Engineer: The target is a DUF4351 domain-containing protein from Cyanophyceae.

Target sequence: MRLDMAVLRESPWYQEIEQRGIQQGVQQGARQQLIRVLRRRFGEISQEVEARLEGESVEQLENLMDSAIAVSSLNEFVVILFR

Starting nanobody: QVQLVESGGGPVEAGGSLRLSCAASGRTSDIDTFAWFRQAPGKEREFLSVLAWKSGITSIADSVKGRFTMSRDPAKITVYLQMNGLKPEDTAVYYCAAQRWSGSTTVLADGAYEDWGQGTQVTVSS

A model of the two together, with the target as the first chain:
Amino acid sequence: MRLDMAVLRESPWYQEIEQRGIQQGVQQGARQQLIRVLRRRFGEISQEVEARLEGESVEQLENLMDSAIAVSSLNEFVVILFR
Amino acid sequence: QVQLVESGGGPVEAGGSLRLSCAASGRTSDIDTFAWFRQAPGKEREFLSVLAWKSGITSIADSVKGRFTMSRDPAKITVYLQMNGLKPEDTAVYYCAAQRWSGSTTVLADGAYEDWGQGTQVTVSS
Repeated sequence: MRLDMAVLRESPWYQEIEQRGIQQGVQQGARQQLIRVLRRRFGEISQEVEARLEGESVEQLENLMDSAIAVSSLNEFVVILFR
Repeated sequence: QVQLVESGGGPVEAGGSLRLSCAASGRTSDIDTFAWFRQAPGKEREFLSVLAWKSGITSIADSVKGRFTMSRDPAKITVYLQMNGLKPEDTAVYYCAAQRWSGSTTVLADGAYEDWGQGTQVTVSS
């Protein structure tokens, strides 16, 4: 007897797990793009900054990307991040 | 509404030191950042320093780096600007500013700040 994947995907707990995975993937992607911009503009990024970004929502990371483009120094970005 | 009151300005000889204070009152629980700016006669307002209130992390403008430092006293909801090695070109009105929410993309522009003090005059004689 084969497991019917369509029935499994309709369960509420399966849909919750799948949606959480998608949201985590989008957050990690936004975080990685932000880190890439910071490194390109400013060079080395401390582990403290990278870890702090892990806790930011997608919306917060998008706002931080605007800041990463606009700021004149890494120090200015760090003030924004830790405010 | 947040009120900011600067103090500690005045005349000082070149090479001297001053410490400016900015005390915040009113609805201070939402303050994210404080900044110091100055404006010399006939010049545009210049960013000097910024402090992230929650963390205490600061950034200082290159023009005054090594001479000016910013600090805070959380118990008094007060920030300070310690100014050492003062020069005649530091003569200006010094302003404290506060940003109450973290939506602004930058912290160096005066337009990022909602609340401003009245300013305190610093005059450095040669």

All structures here are modeled, so every effect on binding is a prediction rather than a measurement.

Numbering sequentially along each chain, what does Asp32Tyr+Thr33Ile do to the nanobody?

Analyst: It is predicted to impair binding. Both original CDR1 residues only graze the target's Arg83, and the variant has no reliable placement. Losing an acid near that arginine could matter, but so could the added bulk.

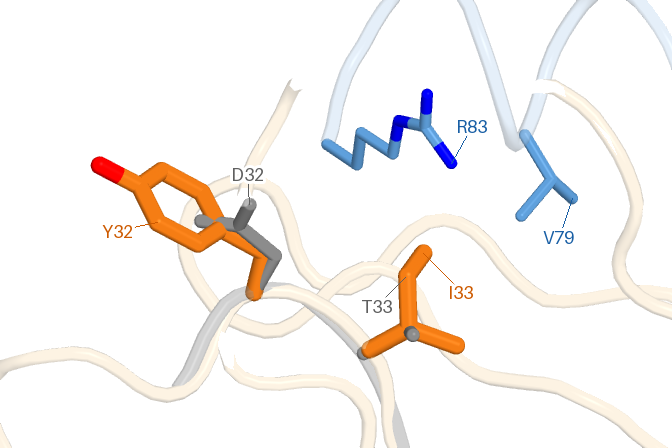
Asp32Tyr+Thr33Ile is overlaid on the earlier pose near Val79 and Arg83, with old side chains gray, new ones orange and target residues blue. These views use one predicted model apiece and draw its polar contacts as dashes; the description keeps to bonds found in a majority of the models.

Engineer: What about Thr33Glu+Ser102Trp?

Analyst: This pair is also predicted to impair binding. Ser102 in CDR3 rests against the target's Arg83, and Thr33 brushes it. Glutamate could in principle pair with arginine and tryptophan stack on it, but no dependable complex emerges.

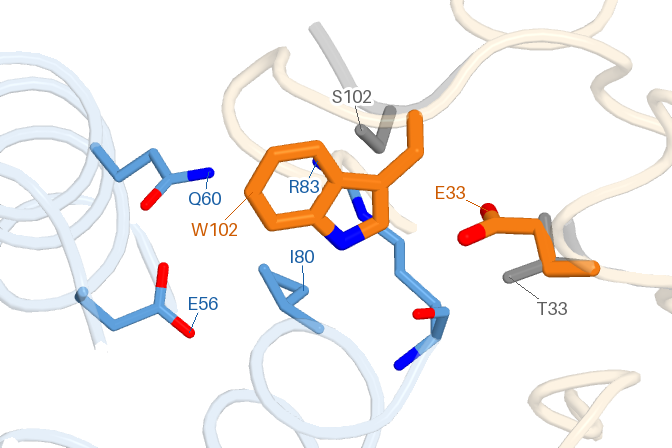
Thr33Glu+Ser102Trp is overlaid on the earlier pose near target Ile80 and Arg83.

Engineer: And Val107Phe alone?

Analyst: It is predicted to impair binding. Val107 in CDR3 packs against the target's Glu76 and Ile80, and its backbone hydrogen-bonds to Glu76. Phenylalanine leaves the pose uncertain, suggesting too little room for a ring.

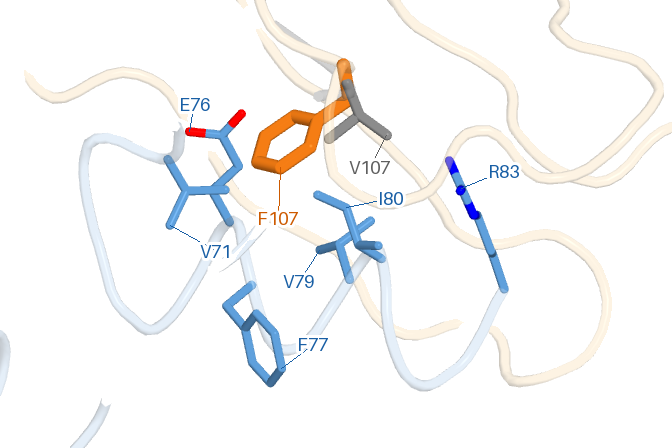
Val107Phe is overlaid on the earlier pose beside target Glu76, Val79 and Ile80.

Engineer: How does Ser104Gly fare?

Analyst: Predicted binding is essentially unchanged. This CDR3 residue hydrogen-bonds to the target's Arg83 through its backbone, which glycine does too, so the hydroxyl appears dispensable. The starting design remains the incumbent, the best so far.

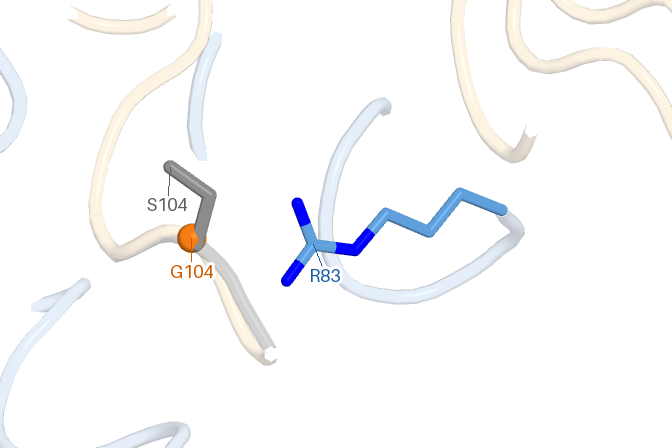
Ser104Gly is shown with target Arg83.

Engineer: What happens with Val50Phe+Leu108Lys?

Analyst: Together they are predicted to impair binding. Val50 in CDR2 lies against the target's Val79, and Leu108 in CDR3 against its Glu76. Lysine offers a complementary charge, yet the design finds no convincing pose, and either substitution could be responsible.

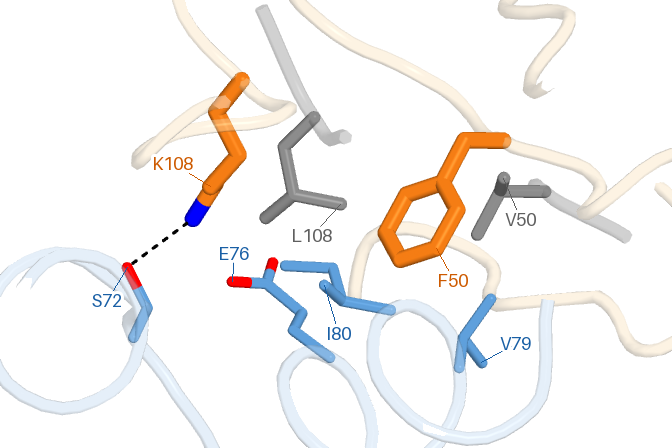
Val50Phe+Leu108Lys is shown with target Glu76 and Val79.

Engineer: And Thr33Arg+Val50Leu?

Analyst: That is predicted to impair binding, with no trustworthy placement. Arginine replaces a threonine at the edge of the target's Arg83, risking repulsion, while leucine reshapes the contact with the target's Val79. Their effects cannot be separated.

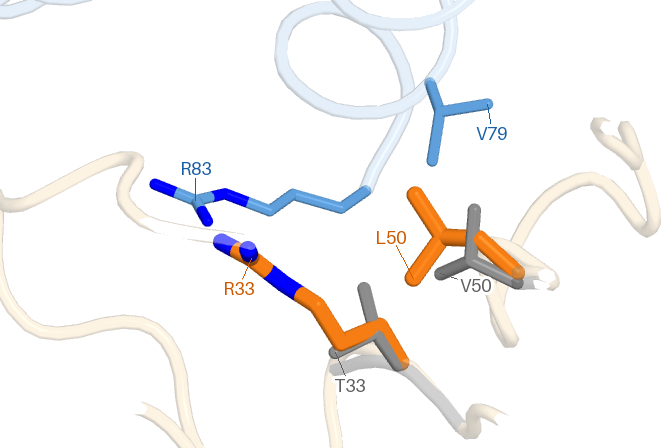
Thr33Arg+Val50Leu is overlaid on the earlier pose near target Val79 and Arg83.

Engineer: What does Leu108Pro do?

Analyst: Proline is predicted to impair binding. Leucine packs on the target's Glu76, whereas the variant has no settled pose. Proline restricts the backbone and removes its amide hydrogen, which may disturb the loop beside Val107.

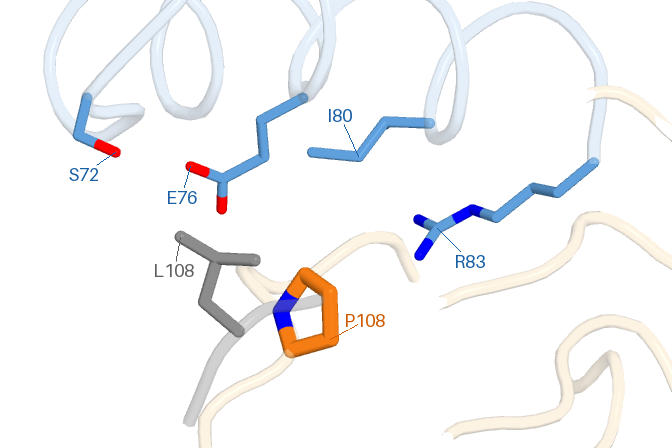
Leu108Pro is overlaid on the earlier pose near target Ser72 and Glu76.

Engineer: And Leu108Met?

Analyst: Methionine is predicted to improve binding greatly, making this design the incumbent. It keeps the packing on the target's Glu76 and adds a backbone hydrogen bond to it, perhaps because a flexible, unbranched side chain lets the loop settle better. The nanobody's Asp32 gains a salt bridge to target Arg83, and Val107 reaches target Val79, though Ile57 loses target Val78 and Val79.

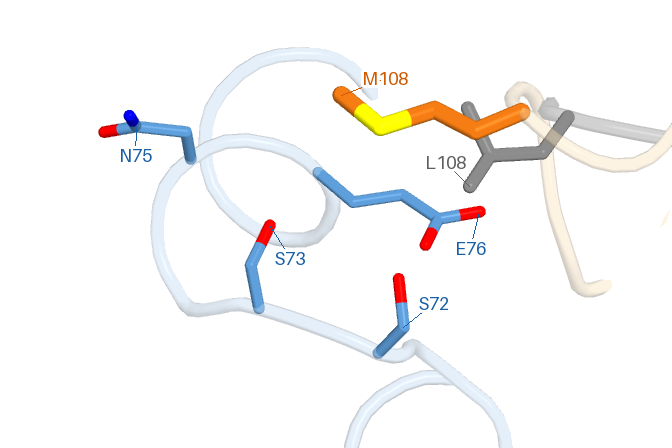
Leu108Met is shown with target Ser72, Ser73, Asn75 and Glu76.

Engineer: From there, what about Thr106Pro+Met108Pro?

Analyst: The pair is predicted to impair binding severely, and no reliable pose results. It replaces Thr106, which packs on the target's Ala70, and the methionine bonded to its Glu76. Two prolines flanking Val107 plausibly distort this stretch of CDR3.

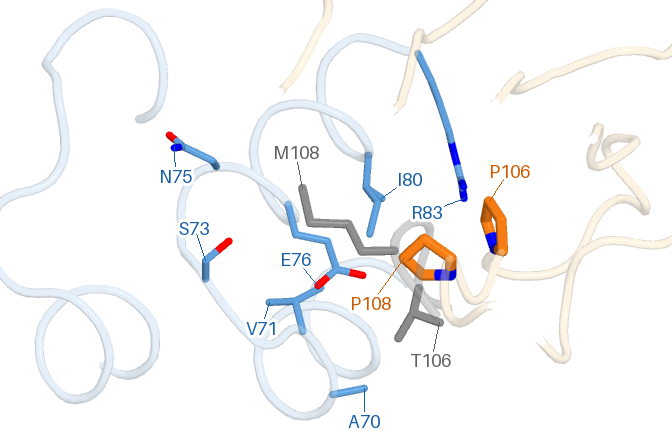
Thr106Pro+Met108Pro is overlaid on the earlier pose near target Ala70 and Glu76.

Engineer: How about Thr58Lys+Ser59Arg in CDR2?

Analyst: These are predicted to impair binding sharply. Both original residues skim the target's Val79, and Ser59 also its Asn75. The variant's placement is uncertain, and long, positive side chains may suit that uncharged patch poorly.

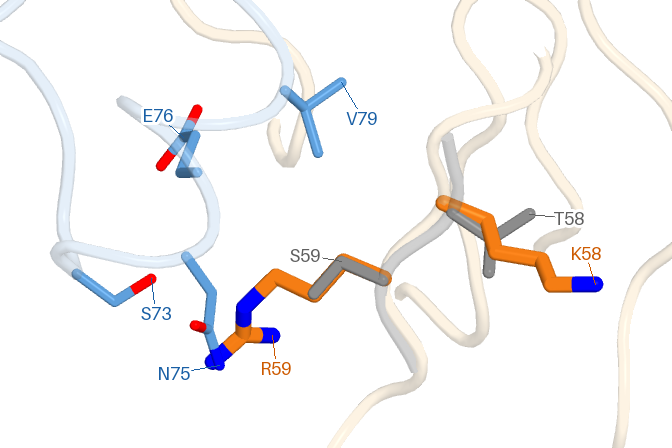
Thr58Lys+Ser59Arg is overlaid on the earlier pose near target Asn75 and Val79.

Engineer: And Ile57Ser+Ser104Phe?

Analyst: This design is predicted to impair binding greatly, leaving no credible pose. Serine removes the hydrophobic side chain that CDR2 lays against the target's Phe82, while phenylalanine adds bulk where the backbone bonds to its Arg83. Either could be costly.

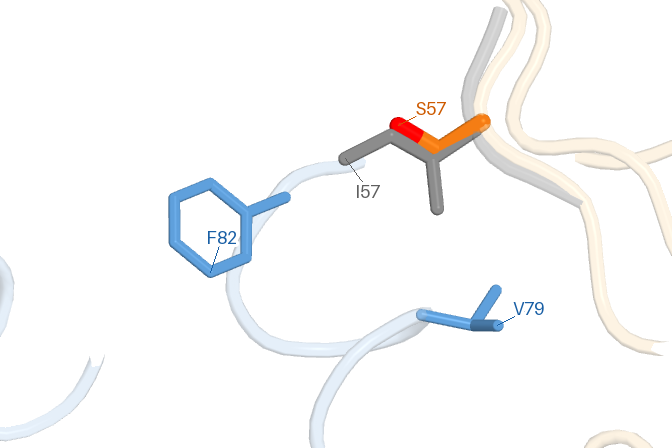
Ile57Ser is overlaid on the earlier pose beside target Val79 and Phe82.

Engineer: What comes of Gly103Gln+Val107Tyr?

Analyst: It is predicted to impair binding severely, without a dependable complex. Gly103 has no stable target contact, but Val107 nestles against the target's Glu76, Val79 and Ile80. Tyrosine may crowd that site, as phenylalanine seems to, though losing glycine's flexibility could contribute.

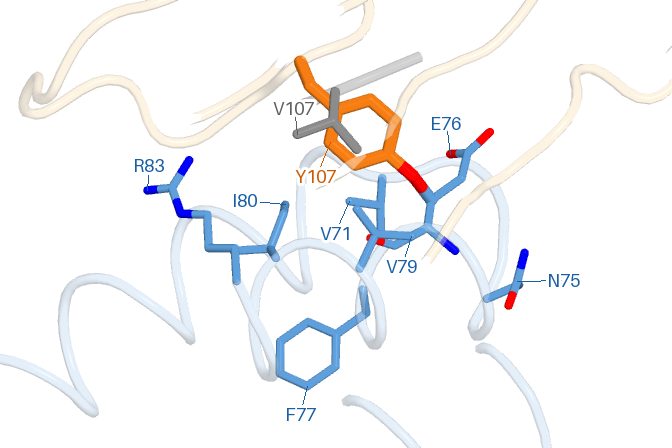
Val107Tyr is shown with target Glu76, Val79 and Ile80.

Engineer: And Thr105Ile+Val107Asn?

Analyst: They are predicted to impair binding greatly, and the nanobody shifts. Thr105 packs on the target's Asp66 and hydrogen-bonds through its backbone to target Ser67, whereas isoleucine merely grazes target Asn75. Asn107 trades valine's contacts for a hydrogen bond to that asparagine's backbone and packing on target Val78. The nanobody's Gln99 also loses its hydrogen bond to target Arg83, and the new contacts apparently fail to compensate.

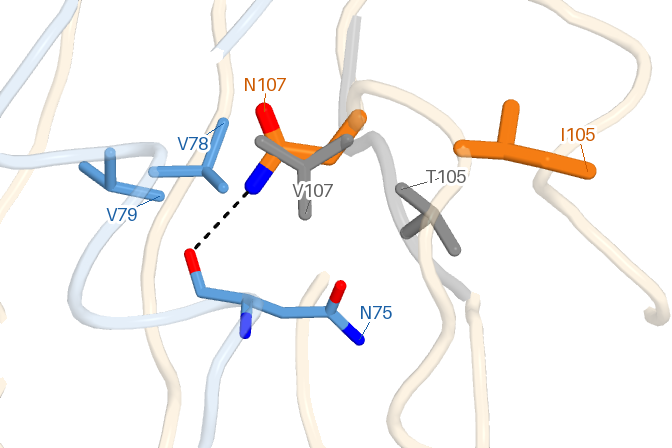
Thr105Ile+Val107Asn is shown near target Asn75, Val78 and Val79, with the old binder laid onto the new pose.

Engineer: What about Ser55Asp+Val107Ala?

Analyst: That combination is predicted to impair binding heavily, with no clear placement. Ser55 in CDR2 hydrogen-bonds to the backbone of the target's Phe82, and aspartate cannot donate such a bond as a hydroxyl can. Alanine may also underfill valine's site.

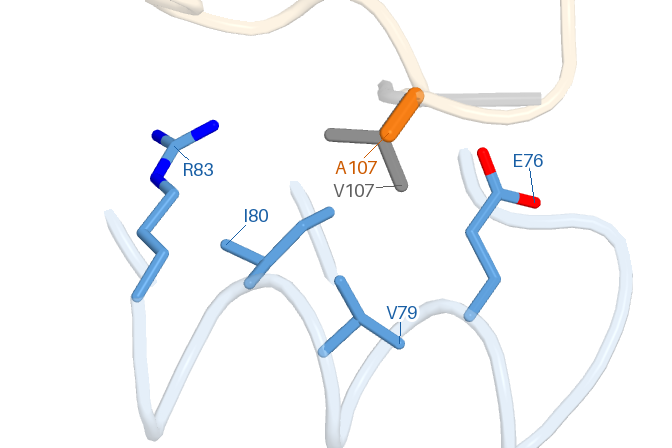
Val107Ala is overlaid on the earlier pose beside target Glu76, Val79 and Ile80.

Engineer: How does Val50Ile+Thr106Gln do?

Analyst: It is predicted to impair binding greatly. The original residues pack on the target's Val79 and Ala70, respectively, and the variant lacks a reliable pose. Both replacements are larger, so crowding is possible, but the contacts do not identify a cause.

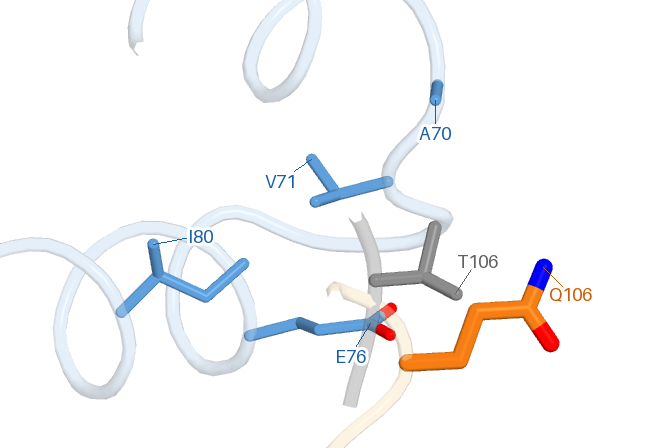
Thr106Gln is shown with target Ala70 and Val71.

Engineer: And Ser59His?

Analyst: This single substitution is predicted to impair binding severely. Serine only brushes the target's Asn75 and Val79, yet histidine leaves the pose unresolved. A lightly touching position may still have little space to spare.

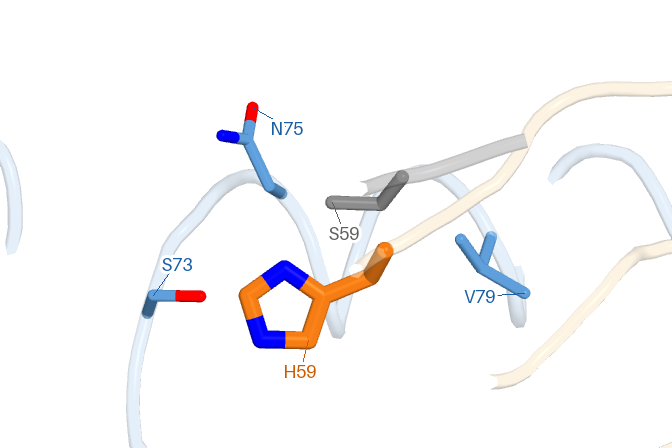
Ser59His is shown with target Ser73, Asn75 and Val79.

Engineer: What does Thr105His+Ala109Arg do?

Analyst: It is predicted to improve binding and becomes the incumbent. His105 keeps the backbone hydrogen bond to the target's Ser67 and now packs on both that serine and target Asp66, so a polar ring seems to suit this surface. Arg109 grazes target Ala70, where alanine has no steady contact. Thr106 gains target Val71, while Ser104 loses its bond to target Arg83. Neither substitution can take sole credit.

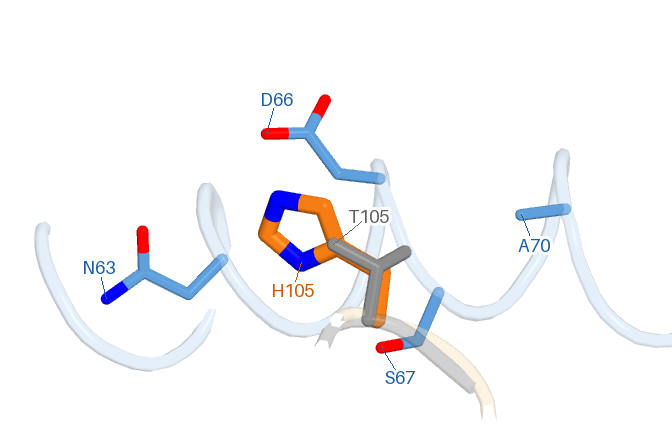
Thr105His is shown with target Asn63, Asp66, Ser67 and Ala70.

Engineer: And Thr33Tyr+Ile57Phe?

Analyst: This pair is predicted to improve binding, and takes over as the incumbent. Position 33 goes from skimming the target's Arg83 to packing on its Val79. Phe57 covers target Val78, Val79 and Phe82, where isoleucine reaches only Phe82. Broader hydrophobic coverage by the two rings plausibly outweighs Gln99 losing its hydrogen bond to target Arg83.

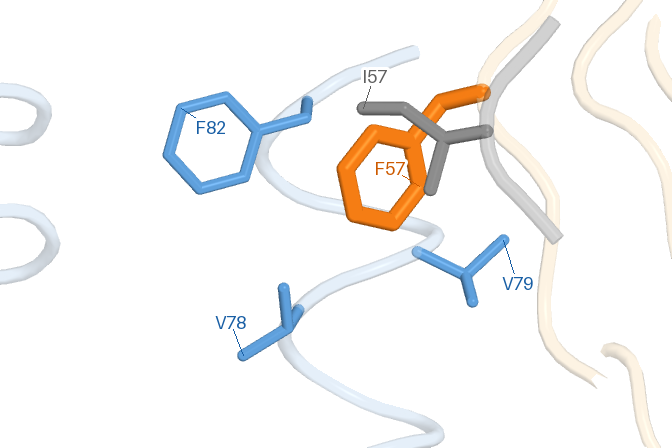
Ile57Phe is shown with target Val78, Val79 and Phe82.

Engineer: What about Tyr33Val+Ser55Asn?

Analyst: It is predicted to impair binding greatly. Val33 packs on the target's Arg83 instead of its Val79, while Asn55 retains the hydrogen bond to the backbone of target Phe82. Gln99 and Ser104 regain their bonds to target Arg83, but Phe57 loses target Phe82 and Thr106 loses target Val71. This suggests the packing matters more than those bonds.

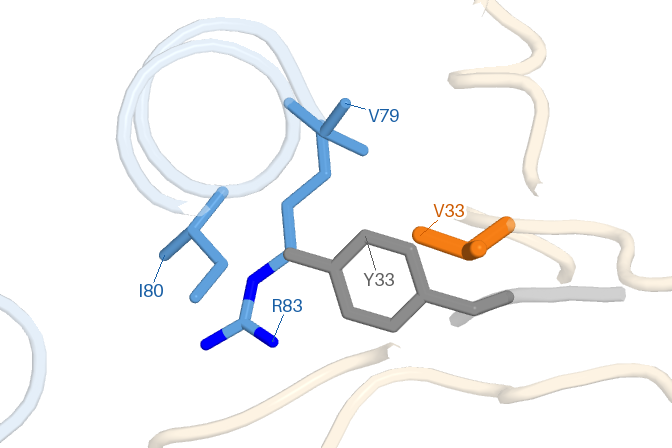
Tyr33Val is shown with target Val79, Ile80 and Arg83.

Engineer: Which design is best overall?

Analyst: The one carrying Thr33Tyr+Ile57Phe+Thr105His+Leu108Met+Ala109Arg. It is predicted to improve binding greatly over the start, with a confidently modeled interface.

Final nanobody: QVQLVESGGGPVEAGGSLRLSCAASGRTSDIDYFAWFRQAPGKEREFLSVLAWKSGFTSIADSVKGRFTMSRDPAKITVYLQMNGLKPEDTAVYYCAAQRWSGSHTVMRDGAYEDWGQGTQVTVSS

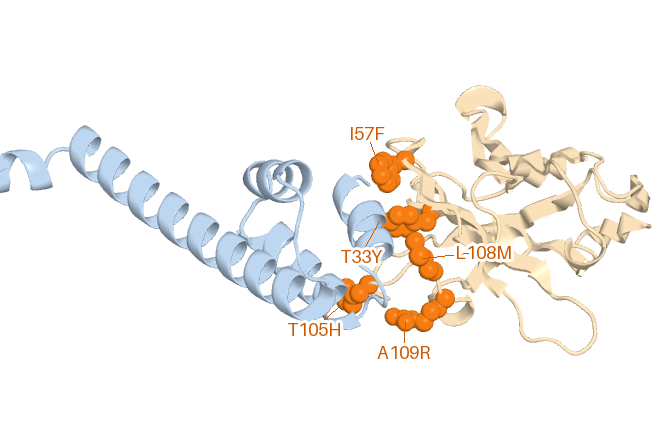
The final complex shows the target in pale blue and the nanobody in pale orange, with substituted side chains as orange spheres.

Engineer: What does this target want from a binder?

Analyst: The predictions favor hydrophobic coverage of its Val78, Val79, Ile80 and Phe82. The nanobody supplies it with aromatic Tyr33 and Phe57, introduced together, and compact valines at 50 and 107. At the patch's edge, Ser55 hydrogen-bonds to the backbone of target Phe82, and little Ala52 rests on target Arg83.

They also favor a CDR3 held by backbone hydrogen bonds, from His105 to target Ser67 and from Val107 and flexible Met108 to target Glu76. Thr106 packs on target Ala70 and Val71, and in the final model the long, polar Arg109 hydrogen-bonds to target Ser72 and the backbone of target Ala70.

The clearest things to avoid are phenylalanine at nanobody position 107, proline at 108 and histidine at 59. Enlarging Val50 or replacing Thr106 also looks unfavorable, though that evidence comes only from paired substitutions. Hydrogen bonds to the target's Arg83 appear expendable and not worth keeping at the cost of hydrophobic packing.